Target, a bacterial DUF559 domain-containing protein: MRYGFVATAYTFSTMRPRARDMRGAPTPTEALLWGALRRGQLGVRFLRQVVLGRFIADFYAPSARLAVEVDGPVHAGRRAYDRQRDAALAARGVRTLRIEAWRVERELAAVVAGIRGALGT

Starting antibody Fv, numbered sequentially along each chain: VH: QVQLVQSGAEVKKPGSSVKVSCKASGGNFKDDDIHWVRQAPGQGLEWMGGIDPNYDIADYNQRFKGRVTITADESTSTAYMELSSLRSEDTAVYYCARSEDGPNDDDYFDYWGQGTLVTVSS VL: DIVMTQTPLSLSVTPGQPASISCRSSQSLLVFEDMYLLHWYLQKPGQSPQLLIYFASNRASGVPDRFSGSGSGTDFTLKISRVEAEDVGVYYCMQSFQWPFTFGQGTKLEIK

Modelled complex:
Amino acid sequence: MRYGFVATAYTFSTMRPRARDMRGAPTPTEALLWGALRRGQLGVRFLRQVVLGRFIADFYAPSARLAVEVDGPVHAGRRAYDRQRDAALAARGVRTLRIEAWRVERELAAVVAGIRGALGT
Amino acid sequence: QVQLVQSGAEVKKPGSSVKVSCKASGGNFKDDDIHWVRQAPGQGLEWMGGIDPNYDIADYNQRFKGRVTITADESTSTAYMELSSLRSEDTAVYYCARSEDGPNDDDYFDYWGQGTLVTVSS
Amino acid sequence: DIVMTQTPLSLSVTPGQPASISCRSSQSLLVFEDMYLLHWYLQKPGQSPQLLIYFASNRASGVPDRFSGSGSGTDFTLKISRVEAEDVGVYYCMQSFQWPFTFGQGTKLEIK
């Protein structure tokens, strides 16, 4: 489960070593999408594994306040949780775009175009 | 422990090009960006650009667009910065820099090369 | 481009006394609610820059606890509670909120 307990367990003074430990193992699908998002390729900066209150976002663009979530095969049965999470973030000005993992694997260009559309650029 | 070792100082004529190398040891070369920062004599720091060695994707400060090329060679764990059409105001110390491994490791630079002085004079 | 403005541009401090350096960005560097993409570097005489503070308030490995960073939004501060001779050099803030990354002008710290 990925939510904000990690941020509350660490002080900012010790965050870098612990954040490095947590950042070390993306899924293959997350790594694929990150390759298209990093380095401002869509005109804004994305960060990964970003603490947003009690939640951790797969990808997040601070300037657009847009979270991008890759939903894998184990996503089933979490729709109510996902709706509650997305609503909580929306109440704090963060939009969430959810993308099924198979689309990242099979339709990456279309996924990237959809993200660019969500960014409003 | 990450270490960055840069090529030696160079003296160049206006209009020529320079290519500075930055060899990384320790850490995982492919997972972390390599950035280039320059410092003219008596002046502050200026970010020039960076490269993601794993994806071979570079981004540049638009101030240098068209004159700077940043590349990486994974087989030698070496990044390169080439600056073309040199002018006297390009005289500076050029640094490579990176952070340790991690998902947002390109946010700040905790490892720096020793710097390479490039002098442009006729 | 995000403009980073440091004040003062130079400081002369008696050893053992505190020092404070201000950095202002032309726009917010806030990621969400409490993390800012603002970093501090020290360049000692004749050396490469070294990281002091990342994400506004986190000390880098090996940095003494007399160094602290704080701030929010567009206004950030680096404090040295008791200046020592080894703290001499030029201090730079840098934002990584968007490309291009930009530095402040630098603040030169000298011992009085």
């Amino acid at each position: 489960m990925r939510y904000g307990f990690v941020a509350t367990a660490y002080t900012f003074s010790t965050m870098r070593p612990r954040a490095r430990d947590m950042r070390g193992a993306p899924t293959p699908t997350e790594a694929l999408l990150w390759g298209a998002l990093r380095r401002g390729q869509l005109g804004v900066r994305f960060l990964r594994q970003v603490v947003l209150g009690r939640f951790i976002a797969d990808f997040y663009a601070p300037s657009a306040r847009l979270a991008v979530e890759v939903d894998g095969p184990v996503h089933a049965g979490r729709r109510a949780y996902d709706r509650q999470r997305d609503a909580a973030l929306a109440a704090r000005g963060v939009r969430t775009l959810r993308i099924e993992a198979w689309r990242v694997e099979r339709e990456l260009a279309a996924v990237v175009a959809g993200i660019r559309g969500a960014l409003g650029t | 422990q990450v270490q960055l070792v840069q090529s030696g100082a160079e003296v160049k004529k206006p209009g020529s090009s320079v290519k500075v190398s930055c060899k990384a040891s320790g850490g995982n070369f492919k997972d972390d960006d390599i950035h280039w920062v320059r410092q003219a004599p008596g002046q502050g720091l200026e970010w020039m650009g960076g490269i993601d060695p794993n994806y071979d994707i570079a981004d540049y400060n638009q101030r240098f667009k068209g004159r700077v090329t940043i590349t990486a060679d994974e087989s030698t764990s070496t990044a390169y910065m080439e600056l073309s059409s040199l002018r006297s105001e390009d005289t500076a110390v050029y640094y490579c820099a990176r952070s340790e491994d991690g998902p947002n490791d390109d946010d700040y630079f905790d490892y720096w090369g020793q710097g390479t002085l490039v002098t442009v004079s006729s | 481009d995000i403009v980073m403005t440091q004040t003062p541009l130079s400081l002369s401090v008696t050893p053992g006394q505190p020092a404070s350096i201000s950095c202002r960005s032309s726009q917010s560097l806030l990621v969400f609610e409490d993390m800012y993409l603002l970093h501090w570097y020290l360049q000692k005489p004749g050396q490469s820059p070294q990281l002091l503070i990342y994400f506004a308030s986190n000390r880098a490995s090996g940095v003494p606890d007399r160094f602290s960073g704080s701030g929010s939004g567009t206004d950030f501060t680096l404090k040295i509670s008791r200046v020592e001779a080894e703290d001499v050099g030029v201090y730079y803030c840098m934002q990584s909120f968007q490309w291009p990354f930009t530095f402040g002008q630098g603040t030169k710290l000298e011992i009085k």

All structures and binding outcomes here were predicted by computer, and none was measured.

The light W99E variant's predicted binding was stronger than that of the starting design. The tryptophan, in CDR-L3, had rested against target R39, whereas the glutamate only grazed target R39, G40 and R45. An acid plausibly suited these arginines better, and heavy N104 also gained a backbone hydrogen bond with target R48. This variant became the current lead.

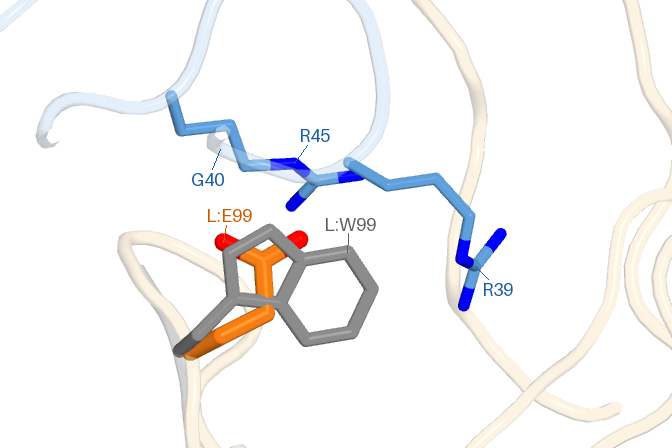
Light W99E is shown with the old side chain gray, the new one orange, and target R39, G40 and R45 blue. Only one of the repeated predictions is pictured each time, with dashes for its possible hydrogen bonds; some don't hold up in repeat predictions, and the text doesn't count them.

Heavy D101N with heavy N104Q, both in CDR-H3, was predicted to benefit binding. Heavy 101 traded salt bridges with target R38 and R48, and a backbone hydrogen bond to R23, for a hydrogen bond to R38. The longer heavy Q104 kept the backbone bond with target R48 and reached V50. Both mutations were carried forward, their separate effects unresolved.

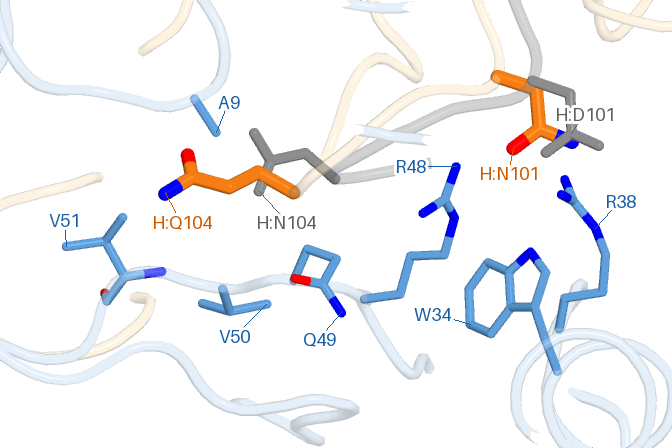
Heavy D101N and N104Q are shown with target W34, R38, R48 and V50.

The light E99T variant's modelled grip was looser than the current lead's. Threonine lost the glancing contacts with target R39, G40 and R45, and the pose shifted. Heavy N101 gained a hydrogen bond to target R48, but this apparently did not replace a negative charge near the arginines.

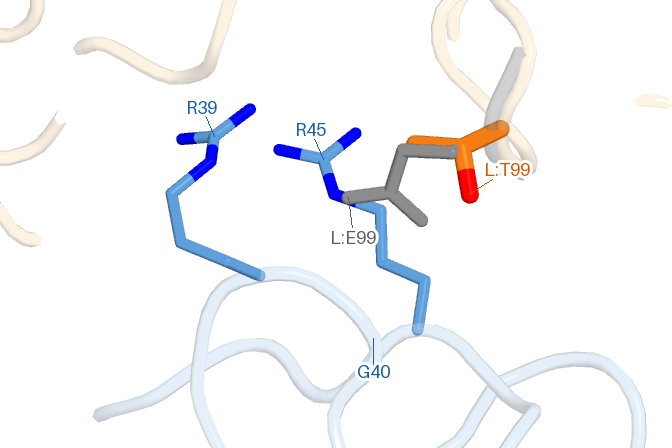
Light E99T is shown with target R39, G40 and R45.

Heavy P103D with light A60F was expected to leave the antibody binding less tightly. The proline had lain against target R20 and Q49, while aspartate only brushed R20 and R23. Light 60, in CDR-L2, had no lasting contact in either form. Backbone hydrogen bonds formed elsewhere, but those from heavy Q104 to target R48 and light F32 to target R65 disappeared.

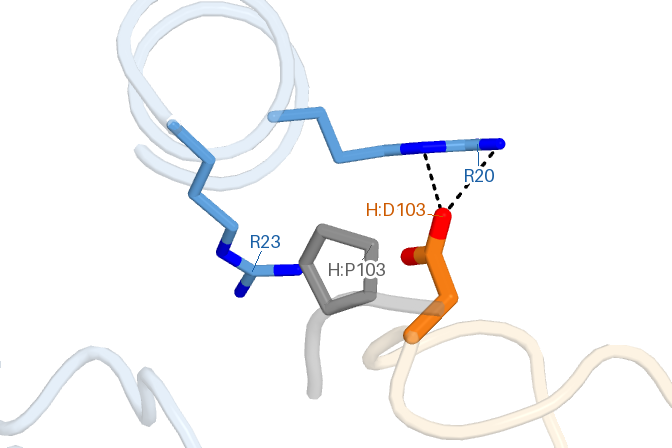
Heavy P103D is shown with target R20 and R23, the old binder overlaid on the new pose.

For heavy P103D paired with light E99T, computed binding was weaker than the current lead's. This time the aspartate formed salt bridges with target R20 and R23. However, light T99 made no stable contact, and heavy Q104 again lost its backbone bond with target R48. The added charge pairs seemingly could not cover those losses.

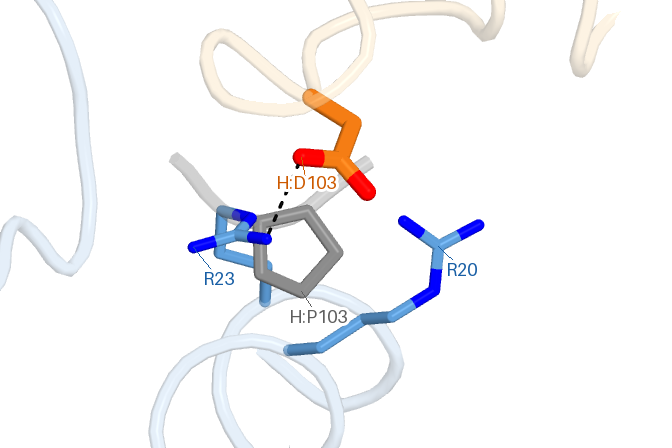
Heavy P103D appears beside target R20 and R23, the old binder overlaid on the new pose.

Heavy Y108T was predicted to be detrimental to binding. The CDR-H3 tyrosine had made no lasting target contact, while threonine touched and hydrogen-bonded to target R16. The pose shifted, though, and heavy N101 lost its hydrogen bond to target R38. The tyrosine may have helped position the loop.

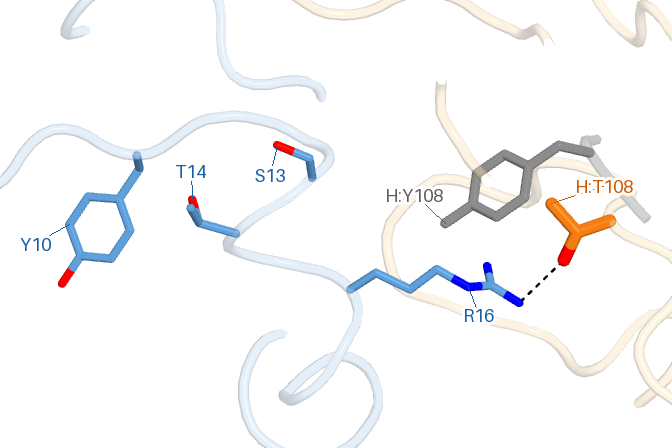
Heavy Y108T is shown with target Y10, S13, T14 and R16.

With heavy D59Y and light F97G, the modelled grip was far looser than before. In CDR-H2, tyrosine still touched target R39 but gave up the salt bridge. In CDR-L3, glycine removed the ring that had covered target P62 and S63. The pose moved, and heavy I57 left target G35, R39 and Q41. Either mutation could have been responsible.

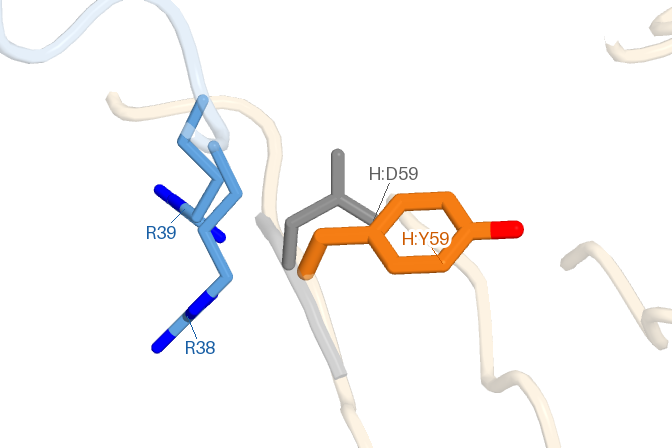
Heavy D59Y is shown with target R38 and R39, the old binder overlaid on the new pose.

Light N58K with light F101L was expected to leave the antibody binding more tightly. Light 58, in CDR-L2, held no stable contact before or after. In CDR-L3, leucine only skimmed target R45, where phenylalanine had packed, and in the shifted pose light E99 gained a salt bridge with that arginine. The smaller side chain may have made room for this pairing, although neither mutation was tested alone. Both joined the current lead.

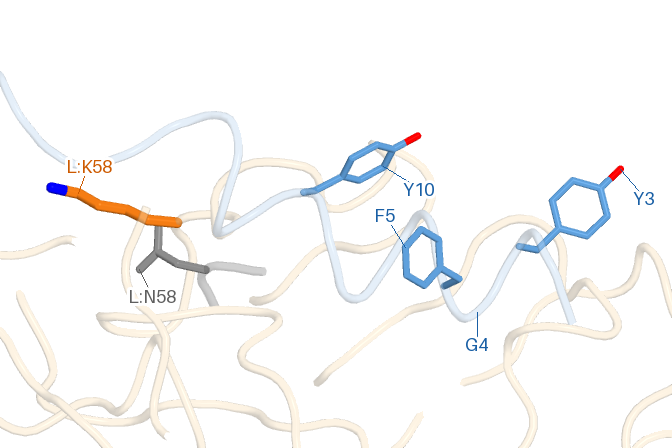
Light N58K is shown with target Y3, G4, F5 and Y10.

The heavy N101D reversion had weaker predicted binding than the current lead. Aspartate replaced the hydrogen bond to target R38 with salt bridges to R38 and R48, and kept the backbone bond to R48. The contacts did not explain the decline, though shedding water from a charged group might have cost more than the bridges returned.

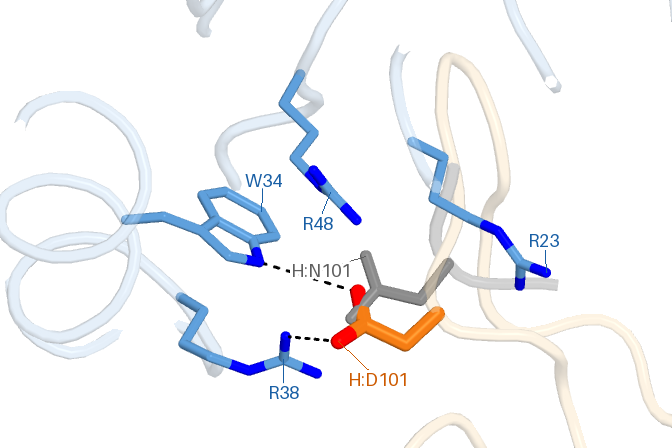
Heavy N101D is shown with target R23, W34, R38 and R48.

Heavy Q104N with light E99T was computed to harm binding. The shorter amide lost the backbone bond with target R48 and only grazed L47, R48 and Q49. Threonine gave up both packing and the salt bridge at target R45, and the pose shifted. Since light E99T had already fared worse alone, the share due to heavy Q104N was uncertain.

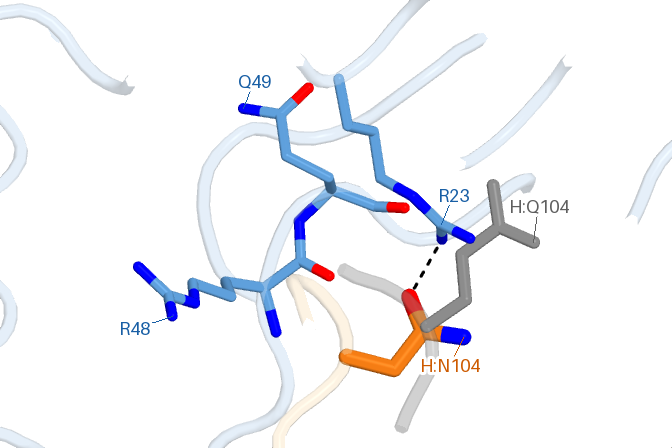
Heavy Q104N is shown with target R23, R48 and Q49, the old binder overlaid on the new pose.

The variant with heavy N101G and light S96G had a far looser predicted grip. Heavy G101 lost the hydrogen bonds to target R38 and R48, whereas light G96, in CDR-L3, kept its backbone bond to target R45. The pose shifted, and light E99 stopped packing against that arginine. Two new glycines may also have made the loops too flexible.

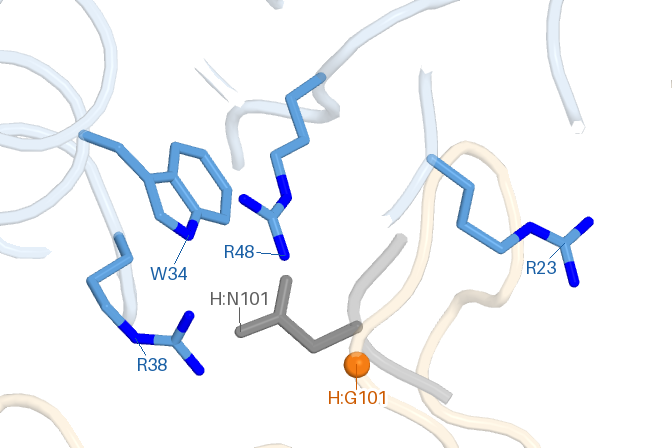
Heavy N101G is shown with target R23, W34, R38 and R48.

Heavy I57W with heavy R98E was expected to leave the antibody binding much less tightly. The CDR-H2 isoleucine had fitted against target G35, R39 and Q41, while tryptophan lay on A31, W34, G35 and R38. Heavy 98, at the base of CDR-H3, had no persistent contact either way. In the shifted pose, heavy D33 lost its salt bridges with target R38 and R39. The added bulk, the charge reversal or both could have displaced the loops.

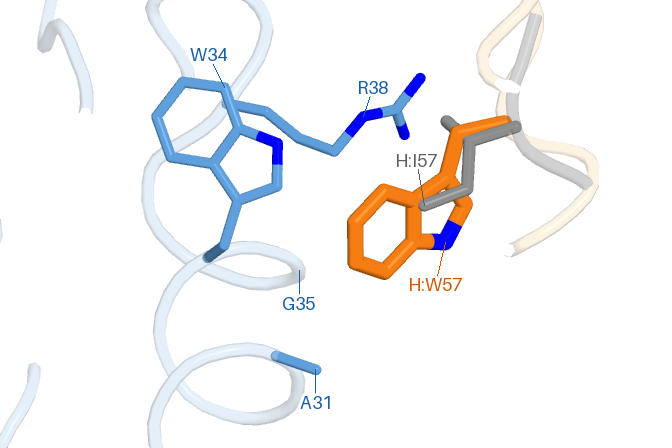
Heavy I57W is shown with target A31, W34, G35 and R38, the old binder overlaid on the new pose.

For heavy Y108W with light S96E, computed binding was far weaker than the current lead's. The antibody adopted a different pose. Heavy 108, previously without a stable contact, lay against target A7 and T8. Light 96 exchanged its backbone bond to target R45 for contacts with G4, F5 and V6. The larger side chains may not have fitted the earlier arrangement.

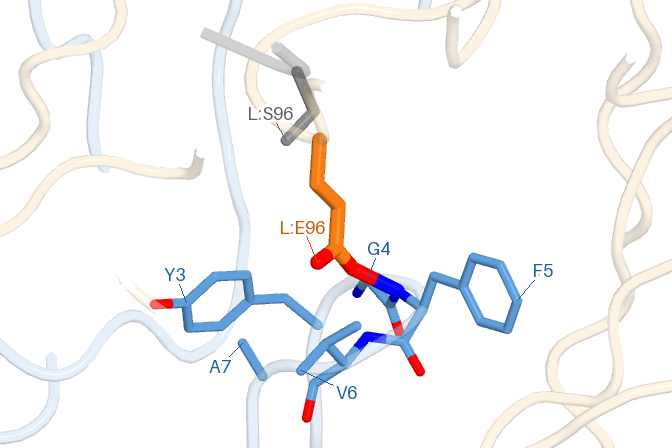
Light S96E is shown with target Y3, G4, F5, V6 and A7.

Heavy G102Q was predicted to be unfavorable for binding. The CDR-H3 glycine had only brushed target R48, and glutamine made a backbone hydrogen bond to it. As the pose shifted, however, heavy Q104 lost its own backbone bond with target R48, and heavy D106 lost its salt bridge with target R45. Glycine may have allowed a loop shape that served its neighbors.

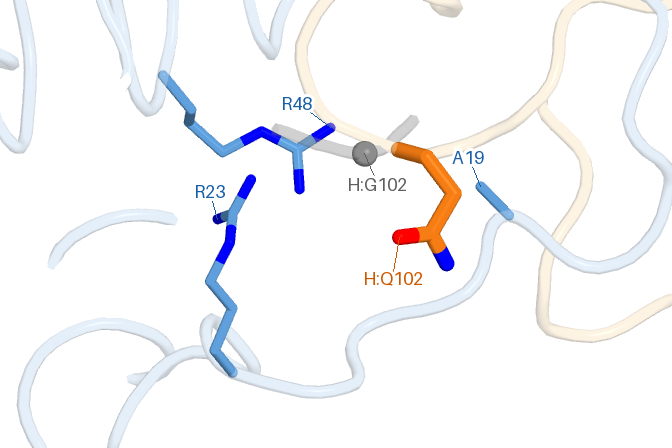
Heavy G102Q is shown with target A19, R23 and R48.

With heavy Q104N and heavy Y108P, the modelled grip was far looser than before. Asparagine leaned on target L47 instead of bonding to the R48 backbone. Proline, like the tyrosine it replaced, had no lasting contact. The pose moved and heavy N101 lost its hydrogen bond to target R38, as with heavy Y108T. This suggested a distorted CDR-H3, though the two mutations' effects could not be separated.

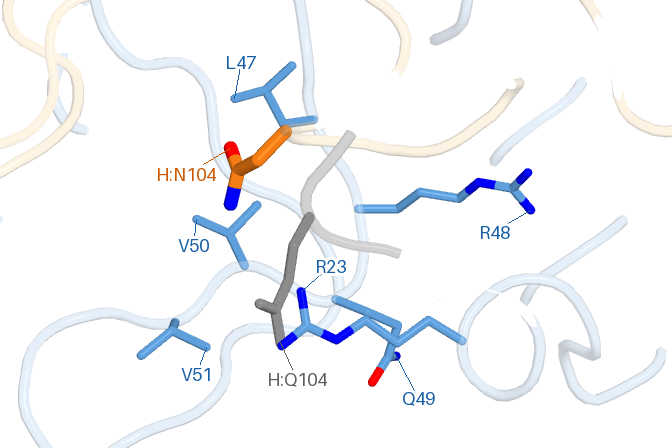
Heavy Q104N is shown with target L47, R48, Q49 and V50.

The best design carried heavy D101N and N104Q with light N58K, W99E and F101L. Its predicted binding was far better than the starting design's, and its interface was modelled with confidence.

Final sequence: VH: QVQLVQSGAEVKKPGSSVKVSCKASGGNFKDDDIHWVRQAPGQGLEWMGGIDPNYDIADYNQRFKGRVTITADESTSTAYMELSSLRSEDTAVYYCARSENGPQDDDYFDYWGQGTLVTVSS VL: DIVMTQTPLSLSVTPGQPASISCRSSQSLLVFEDMYLLHWYLQKPGQSPQLLIYFASKRASGVPDRFSGSGSGTDFTLKISRVEAEDVGVYYCMQSFQEPLTFGQGTKLEIK

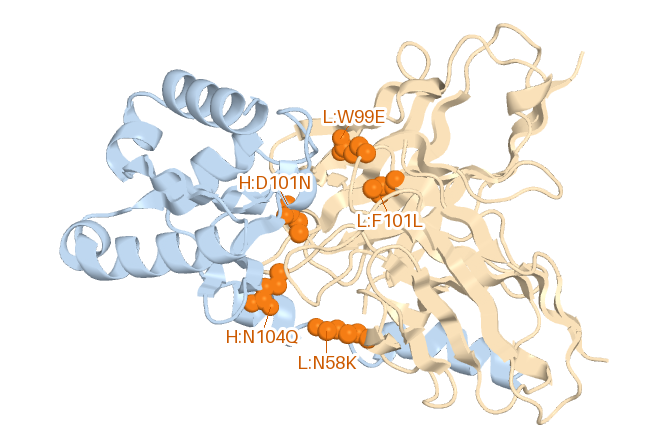
The final complex is shown with the target pale blue, the binder pale orange, and side chains changed from the start as orange spheres.

Overall, the predictions favored well-placed acids facing this target's arginines. Heavy D33, D52 and D59 engaged the target's R38 and R39 pair, while heavy D106, heavy D107 and light E99 gathered around target R45. Heavy E100 paired with target R20, and light E33 with target R92. Of these positions only light 99 was changed alone, and there glutamate outperformed both tryptophan and threonine.

Near target R48, the favored design used neutral residues and backbone hydrogen bonds. Asparagine beat aspartate at heavy 101, and glycine beat glutamine at heavy 102, while support for heavy P103 and Q104 came only from paired mutations. Hydrophobic and aromatic side chains completed the interface: heavy Y55 and I57 around target G35, light V31 on target L47, Y60 and P62, light F32 on target L52, L89 and V94, and light F97 on target P62 and S63.

The predictions disfavored replacing heavy Y108, despite its lack of stable target contact, and the largest losses came from paired mutations that put glycine, proline or a bulkier aromatic into the binding loops. New salt bridges or hydrogen bonds were not enough to improve predicted binding, and they often came at the expense of existing contacts with target R38, R39, R45 and R48.